Designing a nanobody against ribosomal protein uL23

The starting design is a nanobody modelled against large ribosomal subunit protein uL23 from Chloroflexota, touching it with all three CDR loops and part of its framework. All structures and binding outcomes here are computational predictions, not experimental measurements.

Target sequence: MNPYQVVIRPIITEKSAIAAEQGQYTFLVDERANKVEIAEAVSYIFDVDVIKVRVQNRSPKFGRWGRKRVKRQSAQKKAIVTLPAGQRIEAFEGV

Starting nanobody, numbered sequentially rather than by an antibody scheme: QVQLQESGGGLVQAGGSLRLSCAASGSISSIYVMGWYRQAPGKQRELVAAINSSGRAMYANSVKGRFTISRDNAANTVYLQMNSLKPEDTAVYYCNVPALLGSGPLQYYWGQGTQVTVSS

Predicted structure:
Amino acid sequence: MNPYQVVIRPIITEKSAIAAEQGQYTFLVDERANKVEIAEAVSYIFDVDVIKVRVQNRSPKFGRWGRKRVKRQSAQKKAIVTLPAGQRIEAFEGV
Amino acid sequence: QVQLQESGGGLVQAGGSLRLSCAASGSISSIYVMGWYRQAPGKQRELVAAINSSGRAMYANSVKGRFTISRDNAANTVYLQMNSLKPEDTAVYYCNVPALLGSGPLQYYWGQGTQVTVSS
């Protein structure tokens, strides 16, 4: 899987901006991408070293009764990558 | 805005060569990667080659050894030297640039495309 297909976009929120100060950067990634592919893609695109990748699959949220498919949030794969001290990704700093 | 200006496409006989170029202009803070995609009729757009800001290149398996990507960081321009062209290389070739504009989020910009036609 090529890097352009793996990394969809940065996720920039108050929470992720705080994490970026600790060297942890959050991306929306392709559902099919594994941790190795995610690390290689981020390393290639941003020219950085990646120490660790943590992934989160978001489950669809149900209404208060839990049985309706009315609110389908599609499954989204979120990746949190950790960089060594002294390396950073400027996309998160310009917020 | 980022403006992408592609050039170098055309008609060539099998075994021939073409050189594509793409110049990026506008209010650009950072360009991380410059790349080329292609789309043949009835097919999905596929990556051909890409090159990051440090000059590290990657290629689709179908073009390795025949195509060479390079970039001129001072001119924000990417080149694709296409040698030993085959009829299956016939497609519209698109330039792609993920770039930052000021303090905004990373955006993916696409050129309008340039036609490459390889006759047998």
């Amino acid at each position: 899987m090529n890097p352009y297909q793996v990394v969809i976009r940065p996720i920039i929120t108050e929470k992720s901006a705080i994490a970026a100060e600790q060297g942890q950067y959050t991306f929306l990634v392709d559902e099919r991408a594994n941790k190795v592919e995610i690390a290689e893609a981020v390393s290639y695109i941003f020219d950085v070293d990646v120490i660790k990748v943590r992934v989160q699959n978001r489950s669809p949220k149900f209404g208060r009764w839990g049985r309706k498919r009315v609110k389908r949030q599609s499954a989204q794969k979120k990746a949190i990558v950790t960089l060594p001290a002294g390396q950073r990704i400027e996309a998160f700093e310009g917020v | 805005q980022v403006q992408l200006q592609e050039s170098g496409g055309g008609l060539v006989q099998a075994g021939g060569s073409l050189r594509l170029s793409c110049a990026a202009s506008g209010s650009i803070s950072s360009i991380y990667v410059m790349g080329w995609y292609r789309q043949a009729p009835g097919k999905q757009r596929e990556l051909v080659a890409a090159i990051n800001s440090s000059g590290r290149a990657m290629y689709a398996n179908s073009v390795k050894g025949r195509f060479t990507i390079s970039r001129d960081n001072a001119a924000n321009t990417v080149y694709l030297q296409m040698n030993s062209l085959k009829p299956e290389d016939t497609a519209v070739y698109y330039c792609n640039v993920p770039a930052l504009l000021g303090s905004g989020p990373l955006q993916y910009y696409w050129g309008q495309g340039t036609q490459v036609t390889v006759s047998s």

The target's helical Tyr4 is surrounded by binder Val33, Tyr37, Ala50, Asn96, Pro98 and Tyr108. CDR2 holds the target's Tyr44 through packing and backbone hydrogen bonds, while binder Tyr32 rests on target Ile45 and Phe46. From CDR3, Leu100 reaches target Glu90 and Ala91, and Leu106 reaches Pro10 and Phe46. Each design is compared with the parent sequence, the best so far, and its substitutions are kept only if it does better.

The first design, with V33I and N96R, is disfavored by the calculation. Both original residues touch the target's Tyr4, and the variant has no reliable bound pose. Enlarging both may crowd that ring, though either substitution could be responsible.

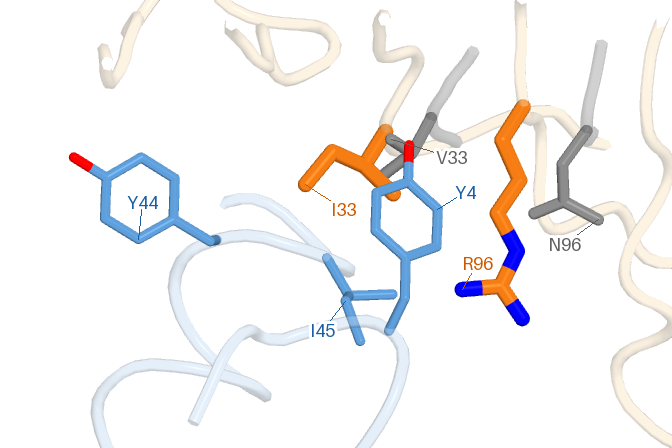
V33I and N96R beside target Tyr4, Tyr44 and Ile45, with old side chains gray, new ones orange and target residues blue. In every panel, a dashed line is a polar contact in that particular model; some don't hold up in repeat predictions, and the text doesn't count them.

With M58I and P98L, predicted affinity is higher, and this becomes the parent sequence. Binder Ile58 keeps methionine's contact with target Tyr44 but not Pro3. Leu98 only grazes target Tyr4 and Ile45, whereas proline packed against Tyr4, and binder Tyr32 leaves Ile45. These contacts do not explain the gain.

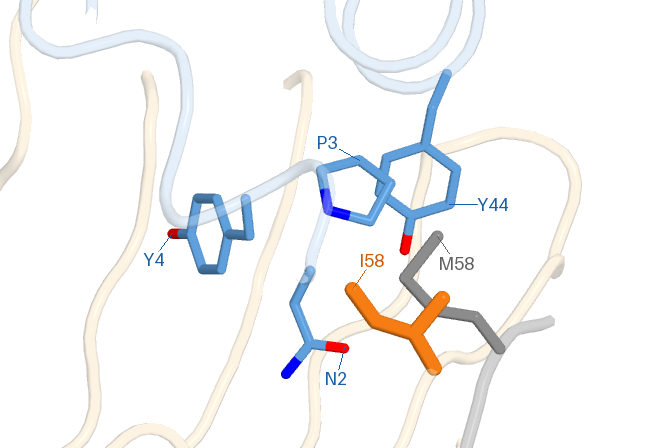
M58I with target Asn2, Pro3, Tyr4 and Tyr44.

Adding S30R and S103P is predicted to strengthen binding, so both are carried forward. In CDR1, Ser30 hardly reached the target's Glu90, but the long, positive arginine forms a salt bridge with it. Binder Tyr32 also regains target Ile45. Position 103 makes no lasting contact before or after, so the bridge is the more visible explanation, although proline could help by stiffening CDR3.

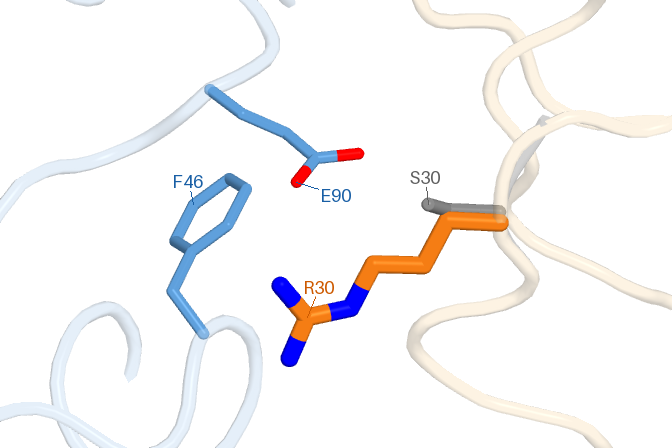
S30R with target Phe46 and Glu90.

The design with R56Y and L106W is less likely to bind, by the model. Binder Tyr56 engages target Tyr44 as arginine did. Trp106 retains leucine's contacts and spreads onto target Val7, Arg9 and Phe27, while binder Pro105 gains Ile12 and Leu100 loses Ala91. The bulky ring may displace the loop, so wider contact need not mean a better fit.

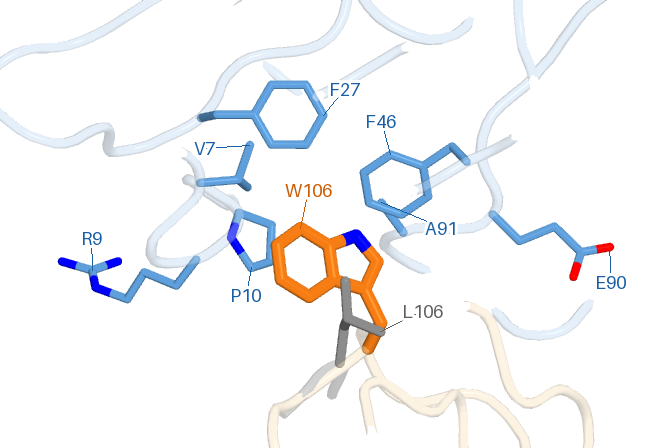
L106W among target Val7, Arg9, Pro10, Phe27, Phe46 and Ala91.

R56K, P105N and L106M together give much higher predicted affinity and form the new parent sequence. Binder Lys56 preserves the contacts with target Tyr44, and position 105 still has no steady partner. Flexible Met106 stays on target Pro10 and Phe46, exchanging Ala91 for Arg9. Elsewhere, binder Tyr32 gains a hydrogen bond to the target's Ala91 backbone, the Asn96 backbone bonds to target Tyr4, and Pro103 meets target Gly94, although framework Leu47 leaves Tyr4. CDR3 seems to settle better, but no single substitution can be credited.

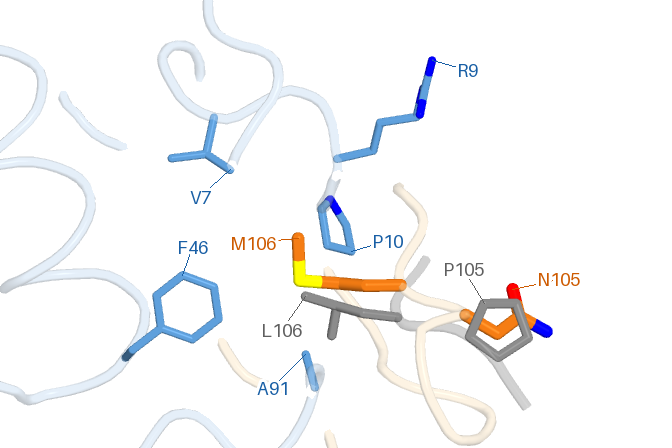
L106M and P105N with target Arg9, Pro10, Phe46 and Ala91.

P103L with G104Q is predicted to weaken binding. In the parent sequence, Pro103 lies against target Gly94 and Val95, and Gly104 makes a backbone-to-backbone hydrogen bond with target Ala91. Leucine keeps only Gly94, while glutamine trades that bond for one to the target's Phe92 backbone and packing on Ile12 and Glu93. Proline and glycine may set a loop shape that the replacements hold less well.

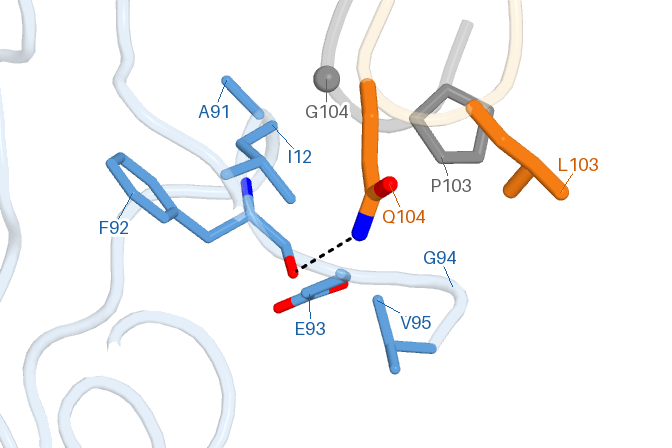
G104Q and P103L near target Ile12 and Ala91 through Val95.

The calculation strongly disfavors A57Y with L98I. Binder position 57 only brushes target Tyr44 either way. Ile98 adds target Tyr4 to leucine's Ile45 contact, but nearby binder Asn96 loses its hydrogen bonds to Tyr4, and Pro103 leaves target Val95. Isoleucine branches close to the backbone, which may disturb the fit around Tyr4.

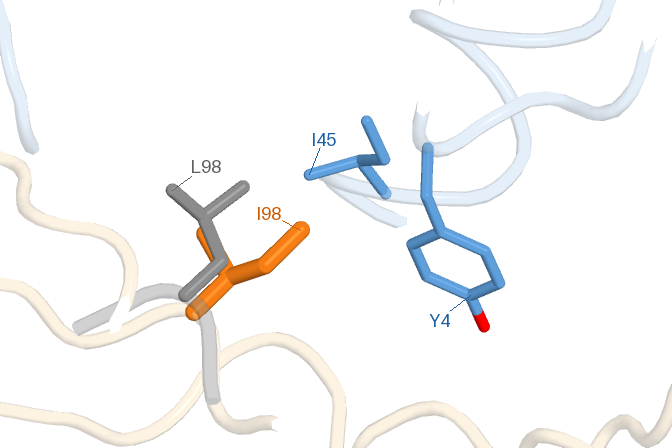
L98I with target Tyr4 and Ile45.

Predicted affinity is much lower with S29I, I51N and P103N. Binder position 29 loses a faint touch on target Glu90, Asn51 lacks isoleucine's backbone hydrogen bond to target Tyr44, and Asn103 gives up target Gly94 and Val95. The bonds from binder Asn96 to target Tyr4 also disappear. With several anchors disturbed, the cause cannot be narrowed down.

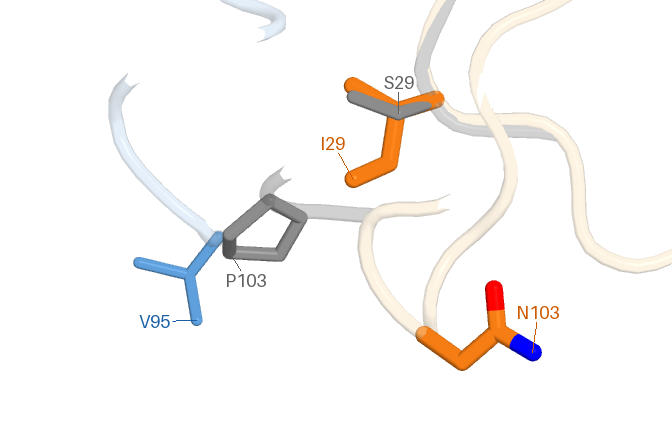
P103N and S29I with target Val95, the old binder overlaid on the new pose.

A design combining V33L, P103L and G104L is far less likely to bind, by the model. Leu33 touches the same target residues as valine, and Leu103 loses target Val95. Leu104 keeps the bond to target Ala91 and adds hydrophobic contact with Ile12, Phe92 and Val95. However, binder Tyr32 and Leu98 leave target Ile45, and Ile51 loses its bond to Tyr44, suggesting that the extra bulk unsettles the center of the interface.

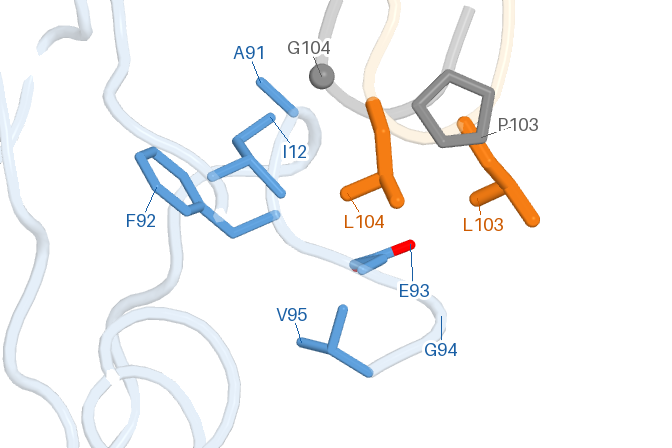
G104L and P103L near target Ile12, Ala91, Phe92, Gly94 and Val95.

K56P and L100F are predicted to weaken binding greatly. Binder Pro56 keeps a backbone hydrogen bond to target Tyr44 but loses the packing that lysine supplied. Phe100 meets target Glu90 and Ala91 as leucine did, yet binder Gly104 loses its bond to Ala91, Leu98 leaves target Ile45, and Met106 shifts from target Arg9 to Ala91. Lost cover on Tyr44 and a displaced CDR3 could both contribute.

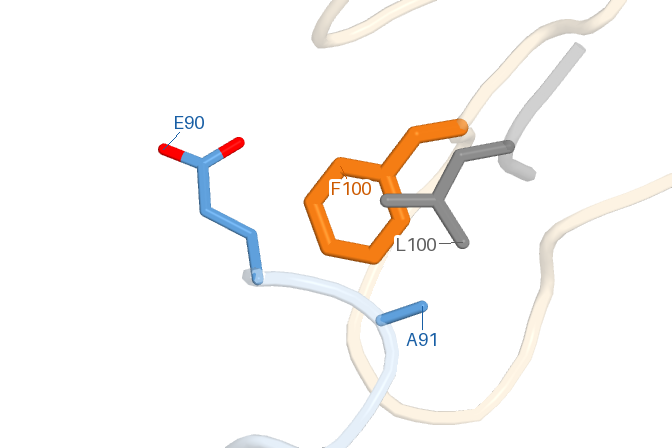
L100F with target Glu90 and Ala91.

A57I with P103W is disfavored by the calculation. Binder position 57 stays marginal to target Tyr44. Trp103 touches target Gly94 and hydrogen bonds to its backbone but gives up Val95, while binder Ser54 gains a bond to target Asp47. The new bonds may be worth little at edges where water competes for them.

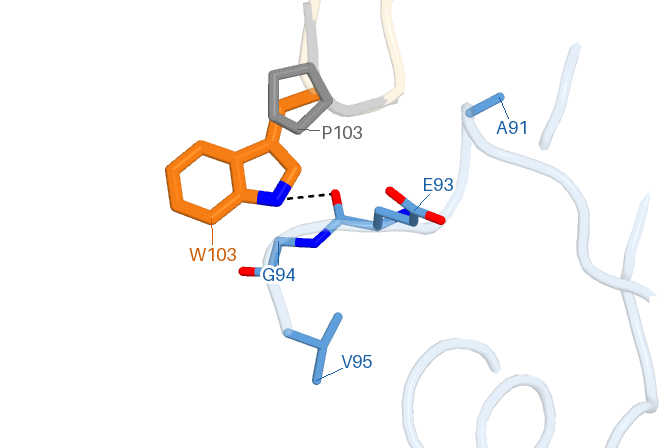
P103W with target Ala91, Glu93, Gly94 and Val95.

For R30P, I51V and I58T, predicted affinity is far lower. Proline cannot form the salt bridge to target Glu90. Binder Val51 retains its backbone bond to target Tyr44, but small, polar Thr58 scarcely reaches that ring, whereas Ile58 in this parent sequence covers both Tyr44 and Pro3. Binder Tyr32 also loses its bond to target Ala91. Losing charge pairing and hydrophobic cover together plausibly explains the drop.

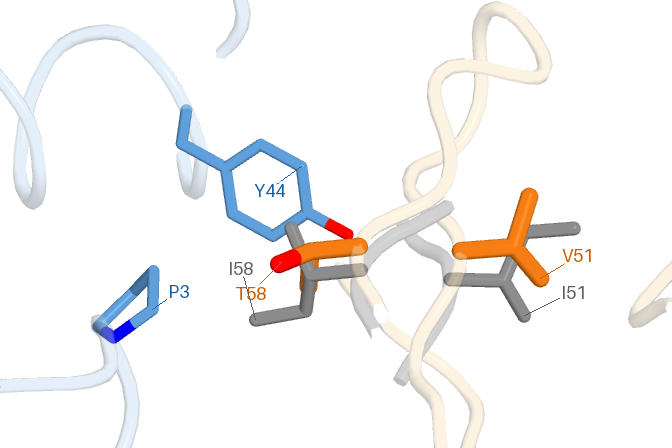
I58T and I51V with target Pro3 and Tyr44.

The model rates Y32L with N96D as less likely to bind. Binder Leu32 still packs against target Ile45 and Phe46 but has no hydroxyl for the Ala91 backbone. Asp96 bonds to target Tyr4 and Gln5 through its side chain, losing asparagine's backbone bond to Tyr4. Binder Tyr37 gains a bond to Tyr4, apparently too little to offset those losses or the possible cost of burying a charge.

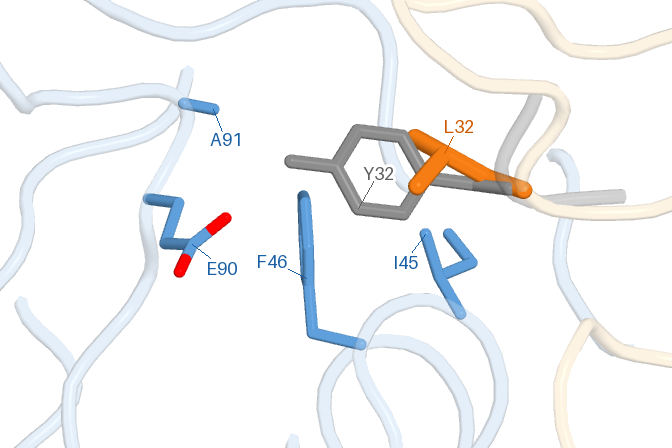
Y32L with target Ile45, Phe46, Glu90 and Ala91.

I58V, V97F and Y108H are strongly disfavored by the calculation. The shorter binder Val58 loses target Pro3, and position 97 stays at the fringe of target Tyr4. In the parent sequence, Tyr108 hydrogen bonds to the backbone of target Tyr4 and Val7 and packs against both and Ile8. Histidine keeps only the Tyr4 packing, probably because it lacks the reach.

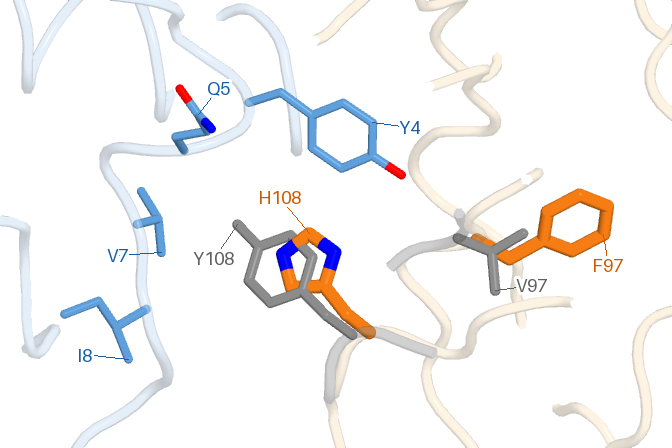
Y108H and V97F with target Tyr4, Gln5, Val7 and Ile8.

With S54H, P103A and Y108F, binding is predicted to be much weaker. Binder His54 packs against and hydrogen bonds to target Asp47, which serine hardly touched, while Ala103 loses target Val95. Phe108, like histidine, keeps only the Tyr4 packing. Since phenylalanine is tyrosine without the hydroxyl, that group likely anchors the ring, though the other substitutions may share the cost.

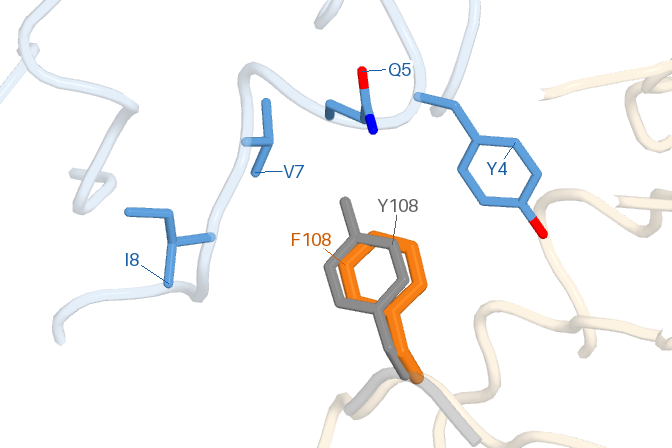
Y108F with target Tyr4, Gln5, Val7 and Ile8.

Predicted affinity is lower for V33F and S54P. Binder Val33 fits among target Tyr4, Tyr44 and Ile45, but phenylalanine touches only Ile45, and binder Asn96 loses its side-chain bond to Tyr4. Pro54 adds packing against target Asp47. The large ring seems unable to occupy valine's niche.

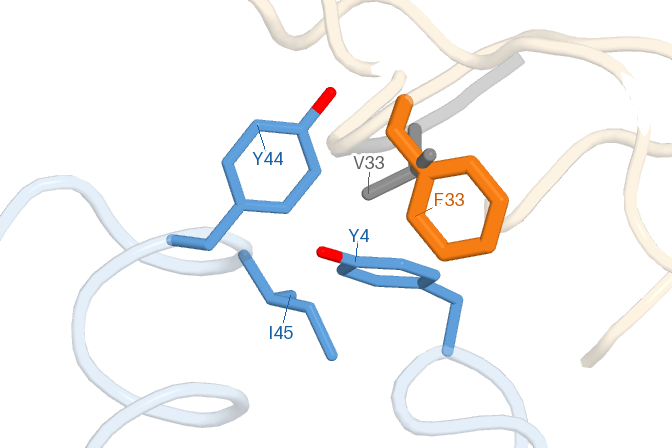
V33F with target Tyr4, Tyr44 and Ile45.

The calculation disfavors P103A with G104R. Here binder Ala103 keeps both target Gly94 and Val95, so losing Val95 cannot explain every setback at this position. Arg104 reaches target Ile12 and Phe92, bonding to the Phe92 backbone in place of Ala91, and binder Met106 leaves target Arg9. Again, the shape given by proline and glycine may matter more than added contact.

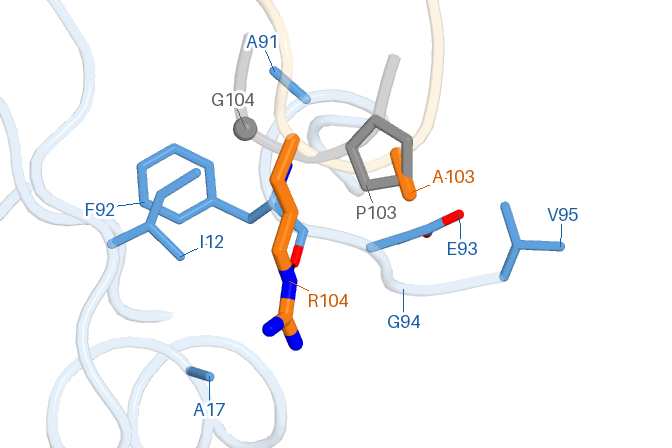
G104R and P103A near target Ile12 and Ala91 through Val95.

V33K, N52Y and I58L make binding far less likely, by the model, and no dependable pose emerges. All three replaced residues contact target Tyr44. Lysine would put a charge in a hydrophobic niche, and tyrosine would remove the amide with which binder Asn52 bonds to the Tyr44 backbone, but these explanations remain untested individually.

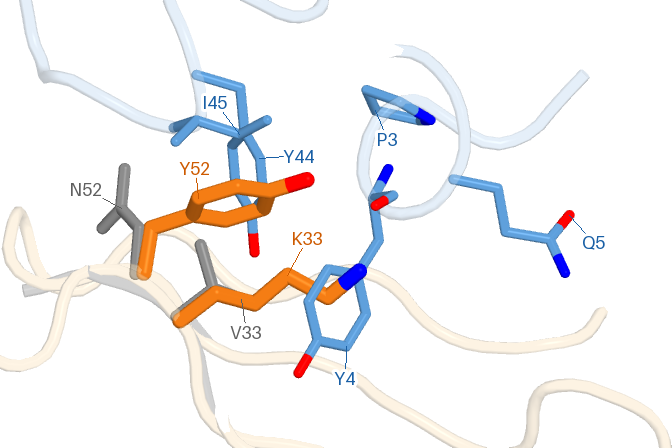
V33K and N52Y overlaid on the earlier pose, with target Pro3, Tyr4, Gln5, Tyr44 and Ile45.

The best design overall carries S30R, R56K, M58I, P98L, S103P, P105N and L106M. Its interface is confidently modelled, and its predicted affinity is much higher than that of the starting design.

Final sequence: QVQLQESGGGLVQAGGSLRLSCAASGSISRIYVMGWYRQAPGKQRELVAAINSSGKAIYANSVKGRFTISRDNAANTVYLQMNSLKPEDTAVYYCNVLALLGPGNMQYYWGQGTQVTVSS

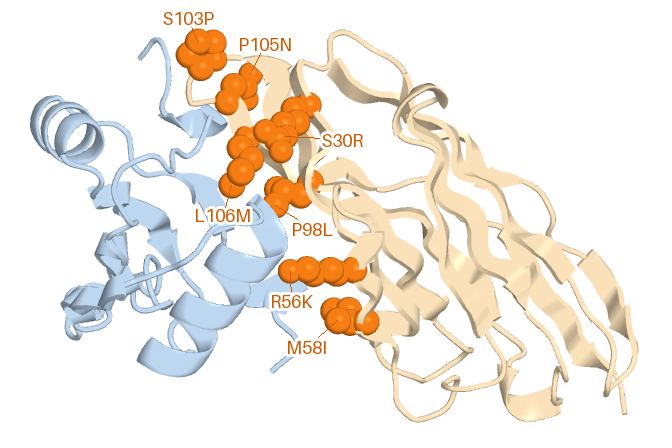
The final complex, with the target pale blue, the binder pale orange and side chains that differ from the start as orange spheres.

The predictions favor a binder that fits closely around the target's Tyr4, Tyr44 and Ile45: compact valine at binder position 33, asparagine at 52 and 96 for hydrogen bonds, isoleucine at 58 and leucine at 98 for hydrophobic cover, and lysine at 56 lying along Tyr44. Tyrosines at binder positions 32 and 108 combine ring packing with hydroxyls that reach the target backbone. Near the target's C-terminus, the favored arrangement is binder Arg30 paired with Glu90, Leu100 against Ala91 and a Pro103–Gly104 segment, while flexible Met106 covers target Arg9, Pro10 and Phe46.

The calculations argue against bulk or charge at binder position 33, a charge at 96, large rings at 100 or 106, shortening 58, dropping either tyrosine hydroxyl, and replacing Pro103 or Gly104. Because the substitutions came in groups, these preferences are inferences, but extra peripheral contacts repeatedly fail to raise predicted affinity when existing anchors are disturbed.